# Designing a minibinder against a fungal crystallin-domain protein

The target is the beta/gamma crystallin 'Greek key' domain-containing protein of *Conidiobolus coronatus*.

Target sequence: MKFILILPTLITSLSSRHLERRADGDTLSLYEHSSYNGREWKFTPRIFCKTLDGDARNQASSAHWRVKAPRNFKVQFYTEDNCRGNMKEWPGDQRYEDQPSNFGADGINDVIKSFRLVQQD

Starting binder sequence: QMTSIELRFKFEEVLGKYLSDEDLDELHDEILESEEENKGESKKYKKKQMAKVVIEFLKRKRKHAKNSTERKNAEIMLEKIFEIIEEDEKEEEQ

Predicted structure:
Amino acid sequence: MKFILILPTLITSLSSRHLERRADGDTLSLYEHSSYNGREWKFTPRIFCKTLDGDARNQASSAHWRVKAPRNFKVQFYTEDNCRGNMKEWPGDQRYEDQPSNFGADGINDVIKSFRLVQQD
Amino acid sequence: QMTSIELRFKFEEVLGKYLSDEDLDELHDEILESEEENKGESKKYKKKQMAKVVIEFLKRKRKHAKNSTERKNAEIMLEKIFEIIEEDEKEEEQ
């Protein structure tokens, strides 16, 4: 009845899990059409500018995100590369259902080229 | 003197020229970890810790560089980052 060997395996598995969690919670999706419809492009949002260099570039009509901490983030979308040009922003903790469903109403439909998170001081 | 956000934007002007998206994602995680670890500290202390995270990240890039181009890029970034820090510190002394 000496099956002590099982415990070491379980402990090792728990240790591995701790290392995976730092950035996994934050997501940002761009959508081809308004109201979160059409093709979805997923990103991990960050405090450094992300210039869109793939299929999502100049194609976004709506966006959804989950940005957890700190609660004073803004999500910024830009009309030029490298977070330049015209900018529109929302609180990072904006309610999910209140996030931009129609970039046309915001004046930046199909012209978004970059985005970032900005932590407020 | 610069706020923490202004300092980070100055750093980004240098870092964005040389670092990949994967590097920037990793550095983002390290900076946010530092912000959480230093929750409750002064803004001045947090600014200095953020700068330290960036410097240590670049030192690791230099140490693990796979070729002379990567090593040189890390050295250039470190030099420019130190220049920005020194300028900010001089403004504090006035």
């Amino acid at each position: 009845m000496k099956f002590i060997l099982i415990l070491p395996t379980l402990i090792t598995s728990l240790s591995s899990r701790h290392l995976e969690r730092r950035a996994d919670g934050d997501t940002l999706s761009l959508y081809e059409h308004s109201s979160y419809n059409g093709r979805e492009w997923k990103f991990t949002p960050r405090i450094f500018c992300k210039t869109l260099d793939g299929d999502a570039r100049n194609q976004a009509s709506s966006a959804h995100w989950r940005v957890k901490a700190p609660r004073n983030f803004k999500v910024q979308f830009y009309t030029e590369d490298n977070c330049r040009g015209n900018m529109k922003e929302w609180p990072g903790d904006q309610r999910y259902e209140d996030q931009p469903s129609n970039f046309g109403a915001d004046g930046i439909n199909d012209v978004i080229k970059s985005f970032r998170l900005v932590q407020q001081d | 003197q610069m706020t923490s956000i202004e300092l980070r934007f100055k750093f980004e002007e240098v870092l964005g020229k040389y670092l990949s998206d994967e590097d920037l994602d990793e550095l983002h995680d390290e900076i946010l970890e530092s912000e959480e670890e230093n929750k409750g500290e002064s803004k001045k202390y947090k600014k200095k810790q953020m700068a330290k995270v960036v410097i240590e990240f670049l030192k690791r890039k230099r140490k693990h560089a796979k070729n002379s181009t990567e090593r040189k890029n890390a050295e250039i970034m470190l030099e420019k980052i130190f220049e920005i820090i020194e300028e900010d510190e001089k403004e504090e002394e006035q």

All structures and binding outcomes here are computed predictions, not measurements.

## 1. F9A, E12N and A65P

Calculations indicate that F9A, E12N and A65P strongly disfavor complex formation, so the starting binder remains the working design. In helix 1, F9 rests against target R116 and V118, whereas alanine only grazes R116, and the binder shifts. N12 keeps the hydrogen bond to the target's C49 backbone, and loop position 65 makes no steady contact. The missing ring is a plausible cause, though the lost charge or the proline could contribute.

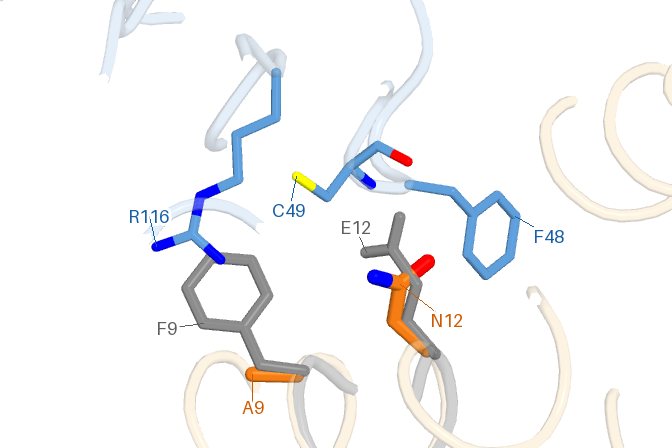
E12N and F9A near target F48, C49 and R116, with the old binder laid onto the new pose, old side chains gray, new ones orange and target residues blue. Here and below, any dashes link polar atoms that lie close in one sampled model; the discussion ignores those that don't recur across predictions.

## 2. L24N and L27P

In brief, the prediction for L24N with L27P is far worse. Both leucines lie in helix 2 and touch target F48, with L24 also meeting target R46. The candidate has no reliable placement on the target. Asparagine is a poor partner for an aromatic ring and proline disrupts helices, so either could be responsible.

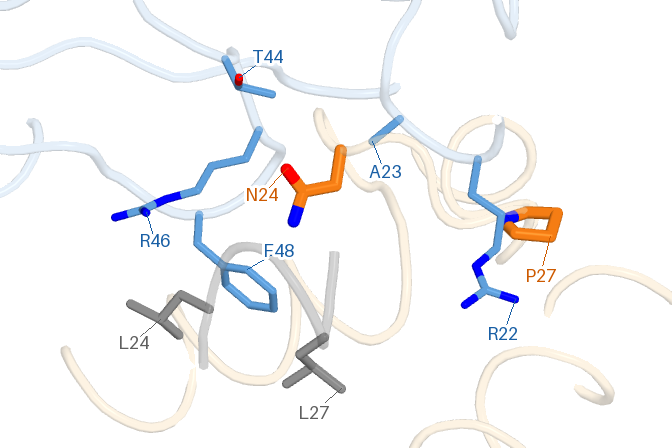
L24N and L27P on the earlier pose, with target R22, A23, T44, R46 and F48.

## 3. I5R, D29F and I31E

The binder is altered by I5R, D29F and I31E. Its predicted grip loosens greatly, leaving its position uncertain. In the working design, I5 lies along target Q119 to D121, I31 covers target I47 and F48, and D29 has no steady partner. Placing glutamate against those two hydrophobic residues is probably costly, although this candidate does not isolate it.

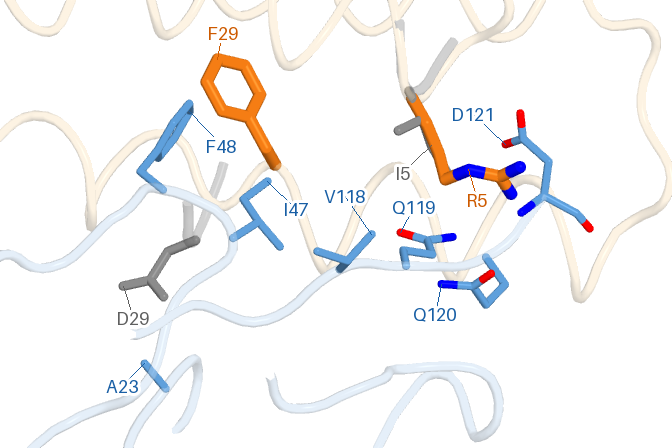
I5R and D29F on the earlier pose, with target A23, I47, F48 and V118 to D121.

## 4. L24Q, D29R and I31S

Judged against the working design, L24Q, D29R and I31S confer greatly diminished predicted binding. No dependable complex emerges. Binder L24 and I31 both contact target F48 from helix 2, and making them polar presumably strips away much of that ring's nonpolar cover.

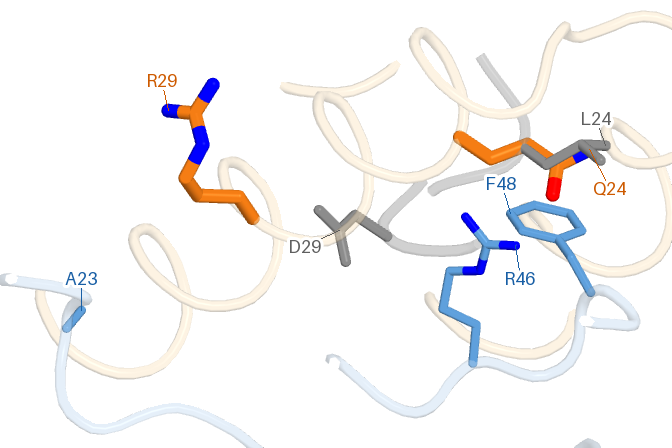
L24Q and D29R with target A23, R46 and F48.

## 5. R8M, D21K and L27F

With R8M, D21K and L27F, predicted binding moves sharply downward. The bound arrangement is unresolved, so only the old contacts offer clues. Binder R8 hydrogen-bonds to the target's I47 backbone, a role methionine's side chain cannot fill. D21 forms salt bridges with target R46 and K50, which should repel lysine, and phenylalanine at binder position 27 may crowd target F48.

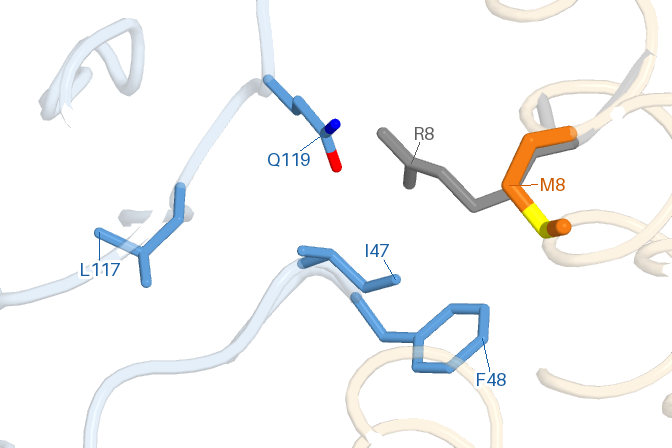
R8M on the earlier pose, with target I47, F48, L117 and Q119.

## 6. E33R and E35Q

Carrying E33R and E35Q, the binder forms a modelled interaction that roughly matches that of the working design, which is retained. In helix 2, position 33 has no steady contact and position 35 only brushes target Q119, before and after. Such peripheral sites seem to tolerate changes in charge. Binder I5 loses its packing against target Q119 at little apparent cost.

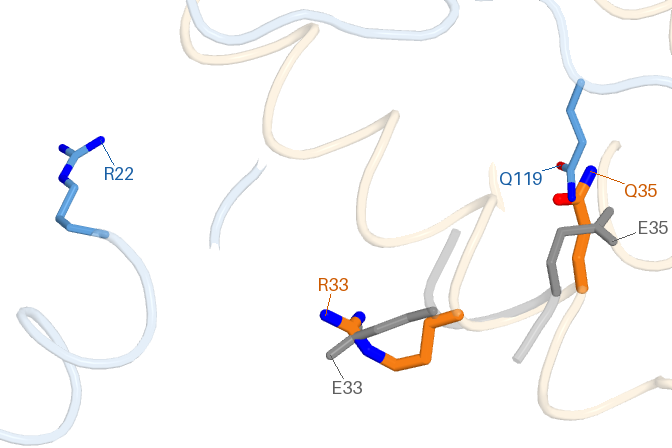
E33R and E35Q with target R22 and Q119.

## 7. E12D and H28L

Calculations indicate that E12D and H28L strongly disfavor complex formation, and they yield no trustworthy pose. Binder H28 nestles against target R46, I47 and F48 and hydrogen-bonds to the I47 backbone. Leucine offers bulk but no side-chain hydrogen bond. Aspartate, meanwhile, shortens the side chain that reaches the target's C49 backbone. This candidate cannot separate the two effects.

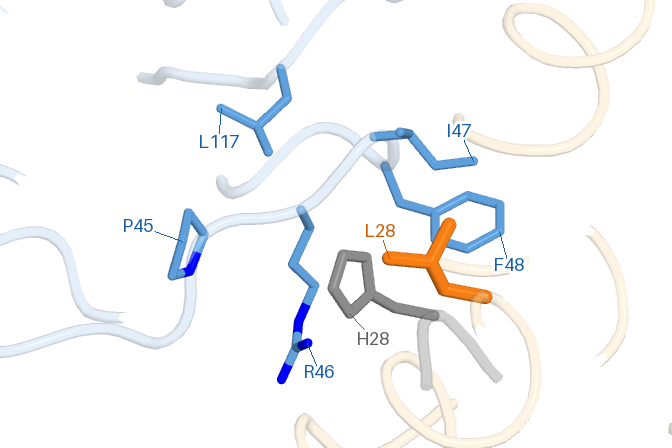
H28L with target P45 to F48 and L117.

## 8. I5N and D29L

In a word, the prediction for I5N with D29L is neutral, and neither substitution is kept. Binder position 5 trades its packing along the target's C-terminus for a hydrogen bond to the Q119 backbone, while L29 finds new contacts with target R21 and A23. The changes may offset each other, or both may matter little.

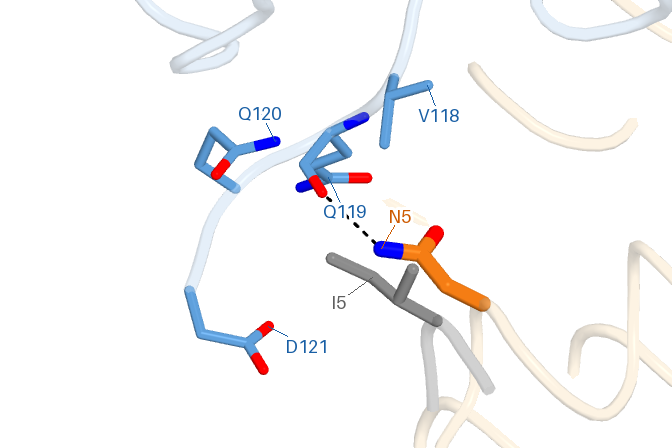
I5N with target V118 to D121.

## 9. F9Y and I31L

The binder is altered by F9Y and I31L. Its computed grip becomes much looser. Y9 only skims target R116 and V118, where phenylalanine packs, and L31 keeps target F48 but loses I47. Binder R8 also slips off target F48, and a new salt bridge from E35 to target R71 does not compensate. Even an added hydroxyl and a moved branch point seem enough, together, to spoil the fit.

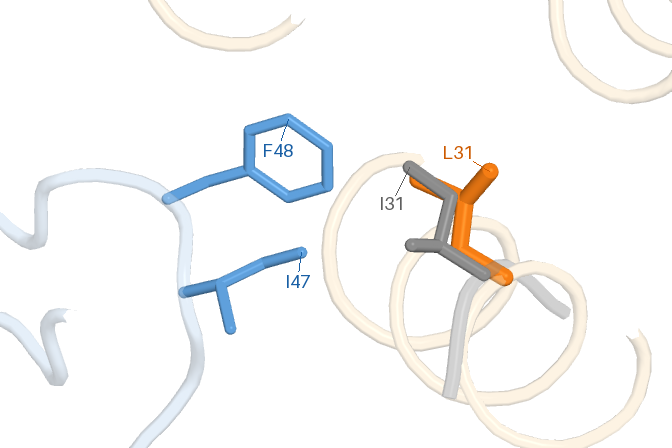
I31L with target I47 and F48.

## 10. I5V, F9T and K43E

Judged against the working design, I5V, F9T and K43E confer far weaker predicted binding, with no well-defined complex. Threonine is probably too small to replace the ring against target R116 and V118. Valine also trims binder position 5, and K43E, in helix 3, puts an acid where lysine grazes the target's acidic D121.

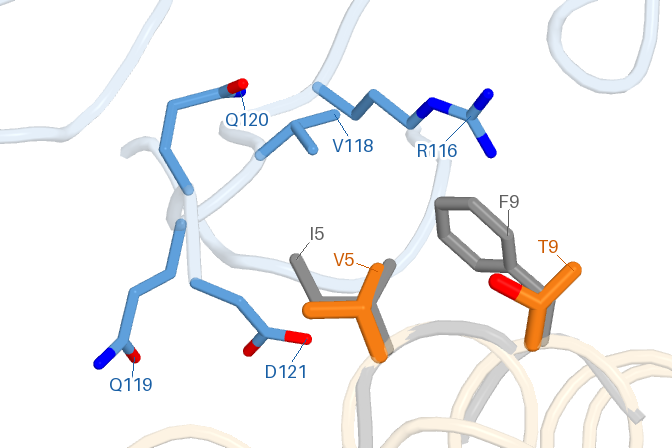
I5V and F9T on the earlier pose, with target R116 and V118 to D121.

## 11. R8H and E12D

With R8H and E12D, predicted binding moves upward, and this candidate becomes the working design. In helix 1, H8 preserves arginine's contacts with target I47 and F48. D12 keeps the bond to the target's C49 backbone and adds a salt bridge to target R116. Binder E13 now pairs with target R84, and binder L15 meets target F48.

Better charge matching with this basic surface may explain the gain, though neither substitution is isolated. Since aspartate is accommodated here, H28L becomes the likelier cause of candidate 7's loss.

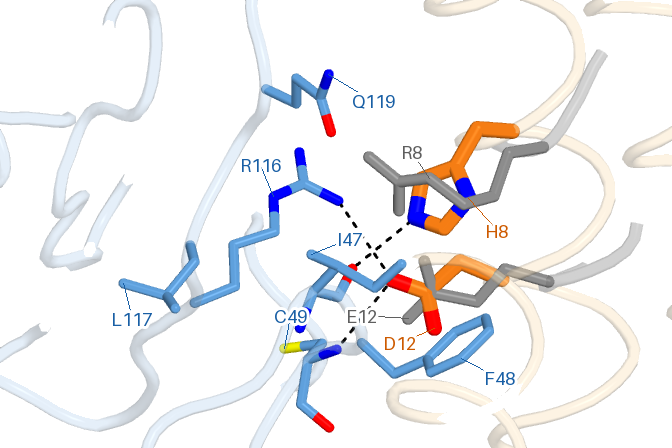
E12D and R8H with target I47 to C49, R116, L117 and Q119.

## 12. S4M, I5T and G16T

Carrying S4M, I5T and G16T, the binder forms a stronger modelled interaction, and all three helix 1 substitutions enter the working design. T16 settles against target F48 and C49, where glycine makes no steady contact. M4 finds no lasting partner, and position 5 remains marginal. The added side chain at 16 plausibly supplies the gain, even as binder H8 and H28 give up their packing against target F48.

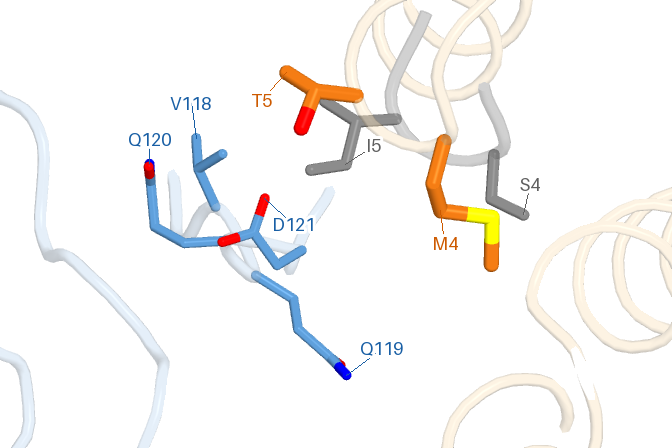
I5T and S4M with target V118 to D121.

## 13. H8M, T16F and L24E

Calculations indicate that H8M, T16F and L24E heavily disfavor complex formation. The binder cannot be placed with confidence. Methionine forfeits histidine's bond to the target's I47 backbone, phenylalanine may overfill threonine's space, and glutamate brings charge beside target F48. The loss fits the earlier candidates with a polar residue at binder position 24.

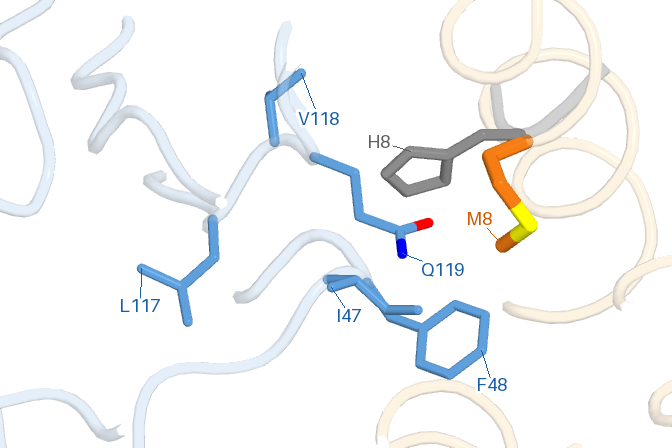
H8M with target I47, F48 and L117 to Q119.

## 14. D21M and E26S

Put briefly, the prediction for D21M with E26S is much worse, and no convincing pose remains. Both substitutions remove acids from helix 2. E26 has no steady target contact, whereas D21 pairs with target R46 and K50, so losing those salt bridges is the likelier explanation.

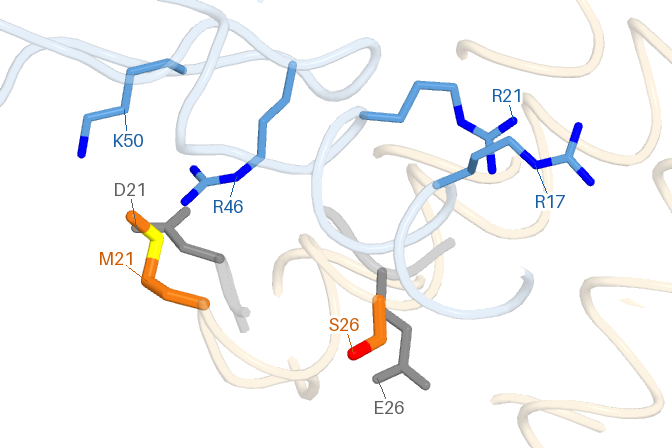
D21M and E26S with target R17, R21, R46 and K50.

## 15. D12E, L24V and D25S

The binder is altered by D12E, L24V and D25S. Its predicted grip slackens severely, and its placement becomes unreliable. Returning to glutamate may sacrifice the salt bridge to target R116. Valine has less reach toward target R46 and F48, and serine cannot replace the ion pair between binder D25 and target R46. All three could contribute.

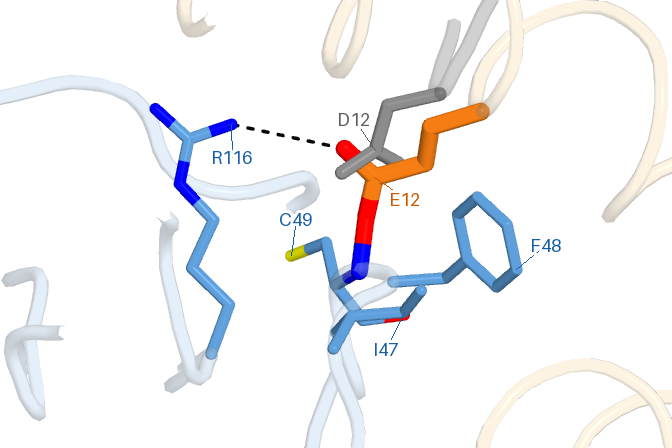
D12E with target I47 to C49 and R116.

## 16. F9A, E35D and T69Q

Judged against the working design, F9A, E35D and T69Q confer diminished predicted binding. A9 loses target R116 and V118, the shorter D35 loses glutamate's hydrogen bond to target Q119, and position 69, in helix 4, still has no steady contact. Target F48 regains binder H8 but loses T16. The missing ring is again a reasonable suspect.

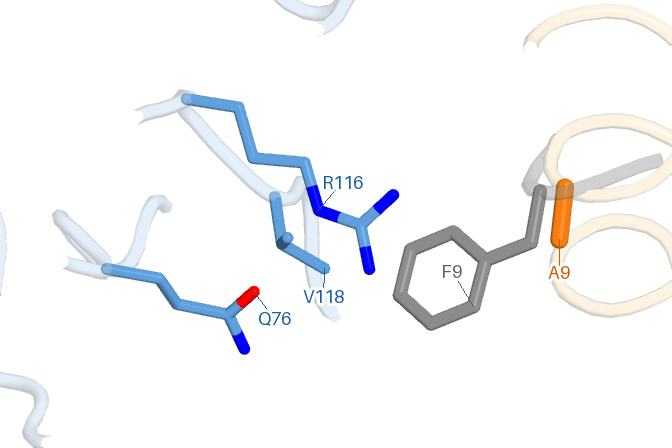
F9A with target Q76, R116 and V118.

## 17. F9S and D25H

With F9S and D25H, predicted binding moves downward. S9 retains only a glancing contact with target R116. H25 lies against target T44 and R46 but lacks aspartate's salt bridge. The new packing apparently cannot repay the combined loss of a ring and an ion pair.

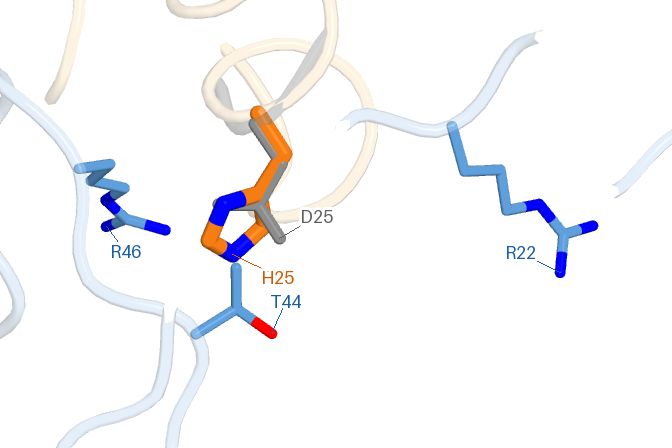
D25H with target R22, T44 and R46.

## 18. H8V, K43P and E93Q

Carrying H8V, K43P and E93Q, the binder forms a computed interaction about equal to that of the working design, which stands. V8 still touches target I47 but loses the backbone hydrogen bond, while binder positions 43 and 93 have no steady contacts. Binder H28 gains a hydrogen bond to target R22, and T16 loses target F48. The bond from position 8 thus appears dispensable, or at least replaceable.

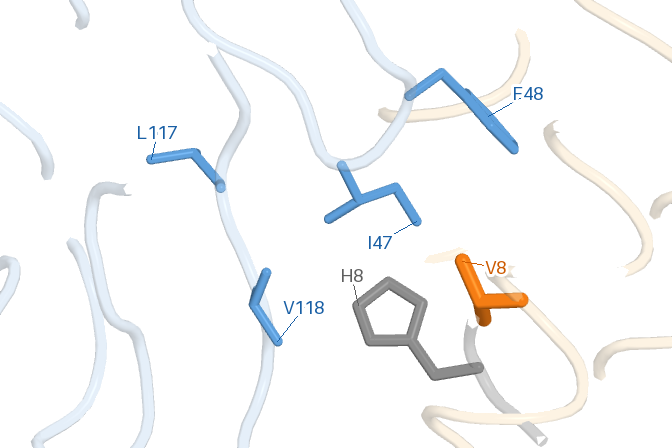
H8V with target I47, F48, L117 and V118.

## The resulting design

Candidate 12 is the best overall, with far better predicted binding than the start and a confidently modelled interface. It carries S4M, I5T, R8H, E12D and G16T.

Final sequence: QMTMTELHFKFDEVLTKYLSDEDLDELHDEILESEEENKGESKKYKKKQMAKVVIEFLKRKRKHAKNSTERKNAEIMLEKIFEIIEEDEKEEEQ

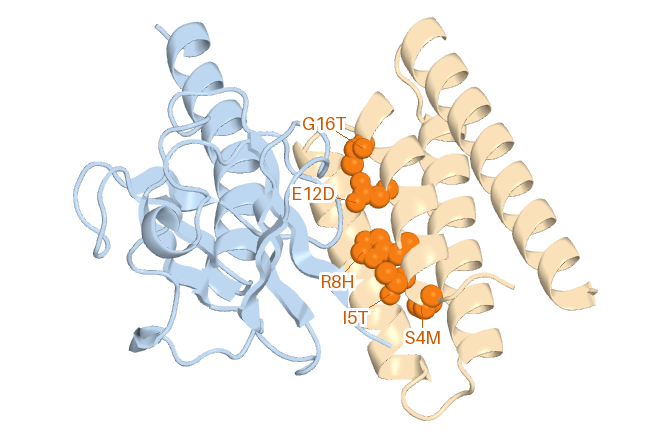
The final complex, with the target pale blue, the binder pale orange and side chains that differ from the start as orange spheres.

## What this target wants from a binder

Because every candidate combines substitutions, preferences at single positions are inferences. The predictions favor a close, largely nonpolar fit around target I47 and F48, supplied by binder L15, T16, L24, L27 and I31. They also favor phenylalanine at binder position 9, against target R116 and V118, and histidine at 28, bonded to the target's I47 backbone.

Around that core, the predictions favor acids facing the target's basic residues: binder D12 for R116, D21 for R46 and K50, and D25 for R46. Binder positions 5 and 33 appear more permissive, and position 8 accommodates histidine or valine.

The changes to avoid, on these predictions, are polar residues at binder positions 24 and 31, proline within helix 2, loss of the interface aspartates, and exchange of F9 for a small residue or perhaps even tyrosine.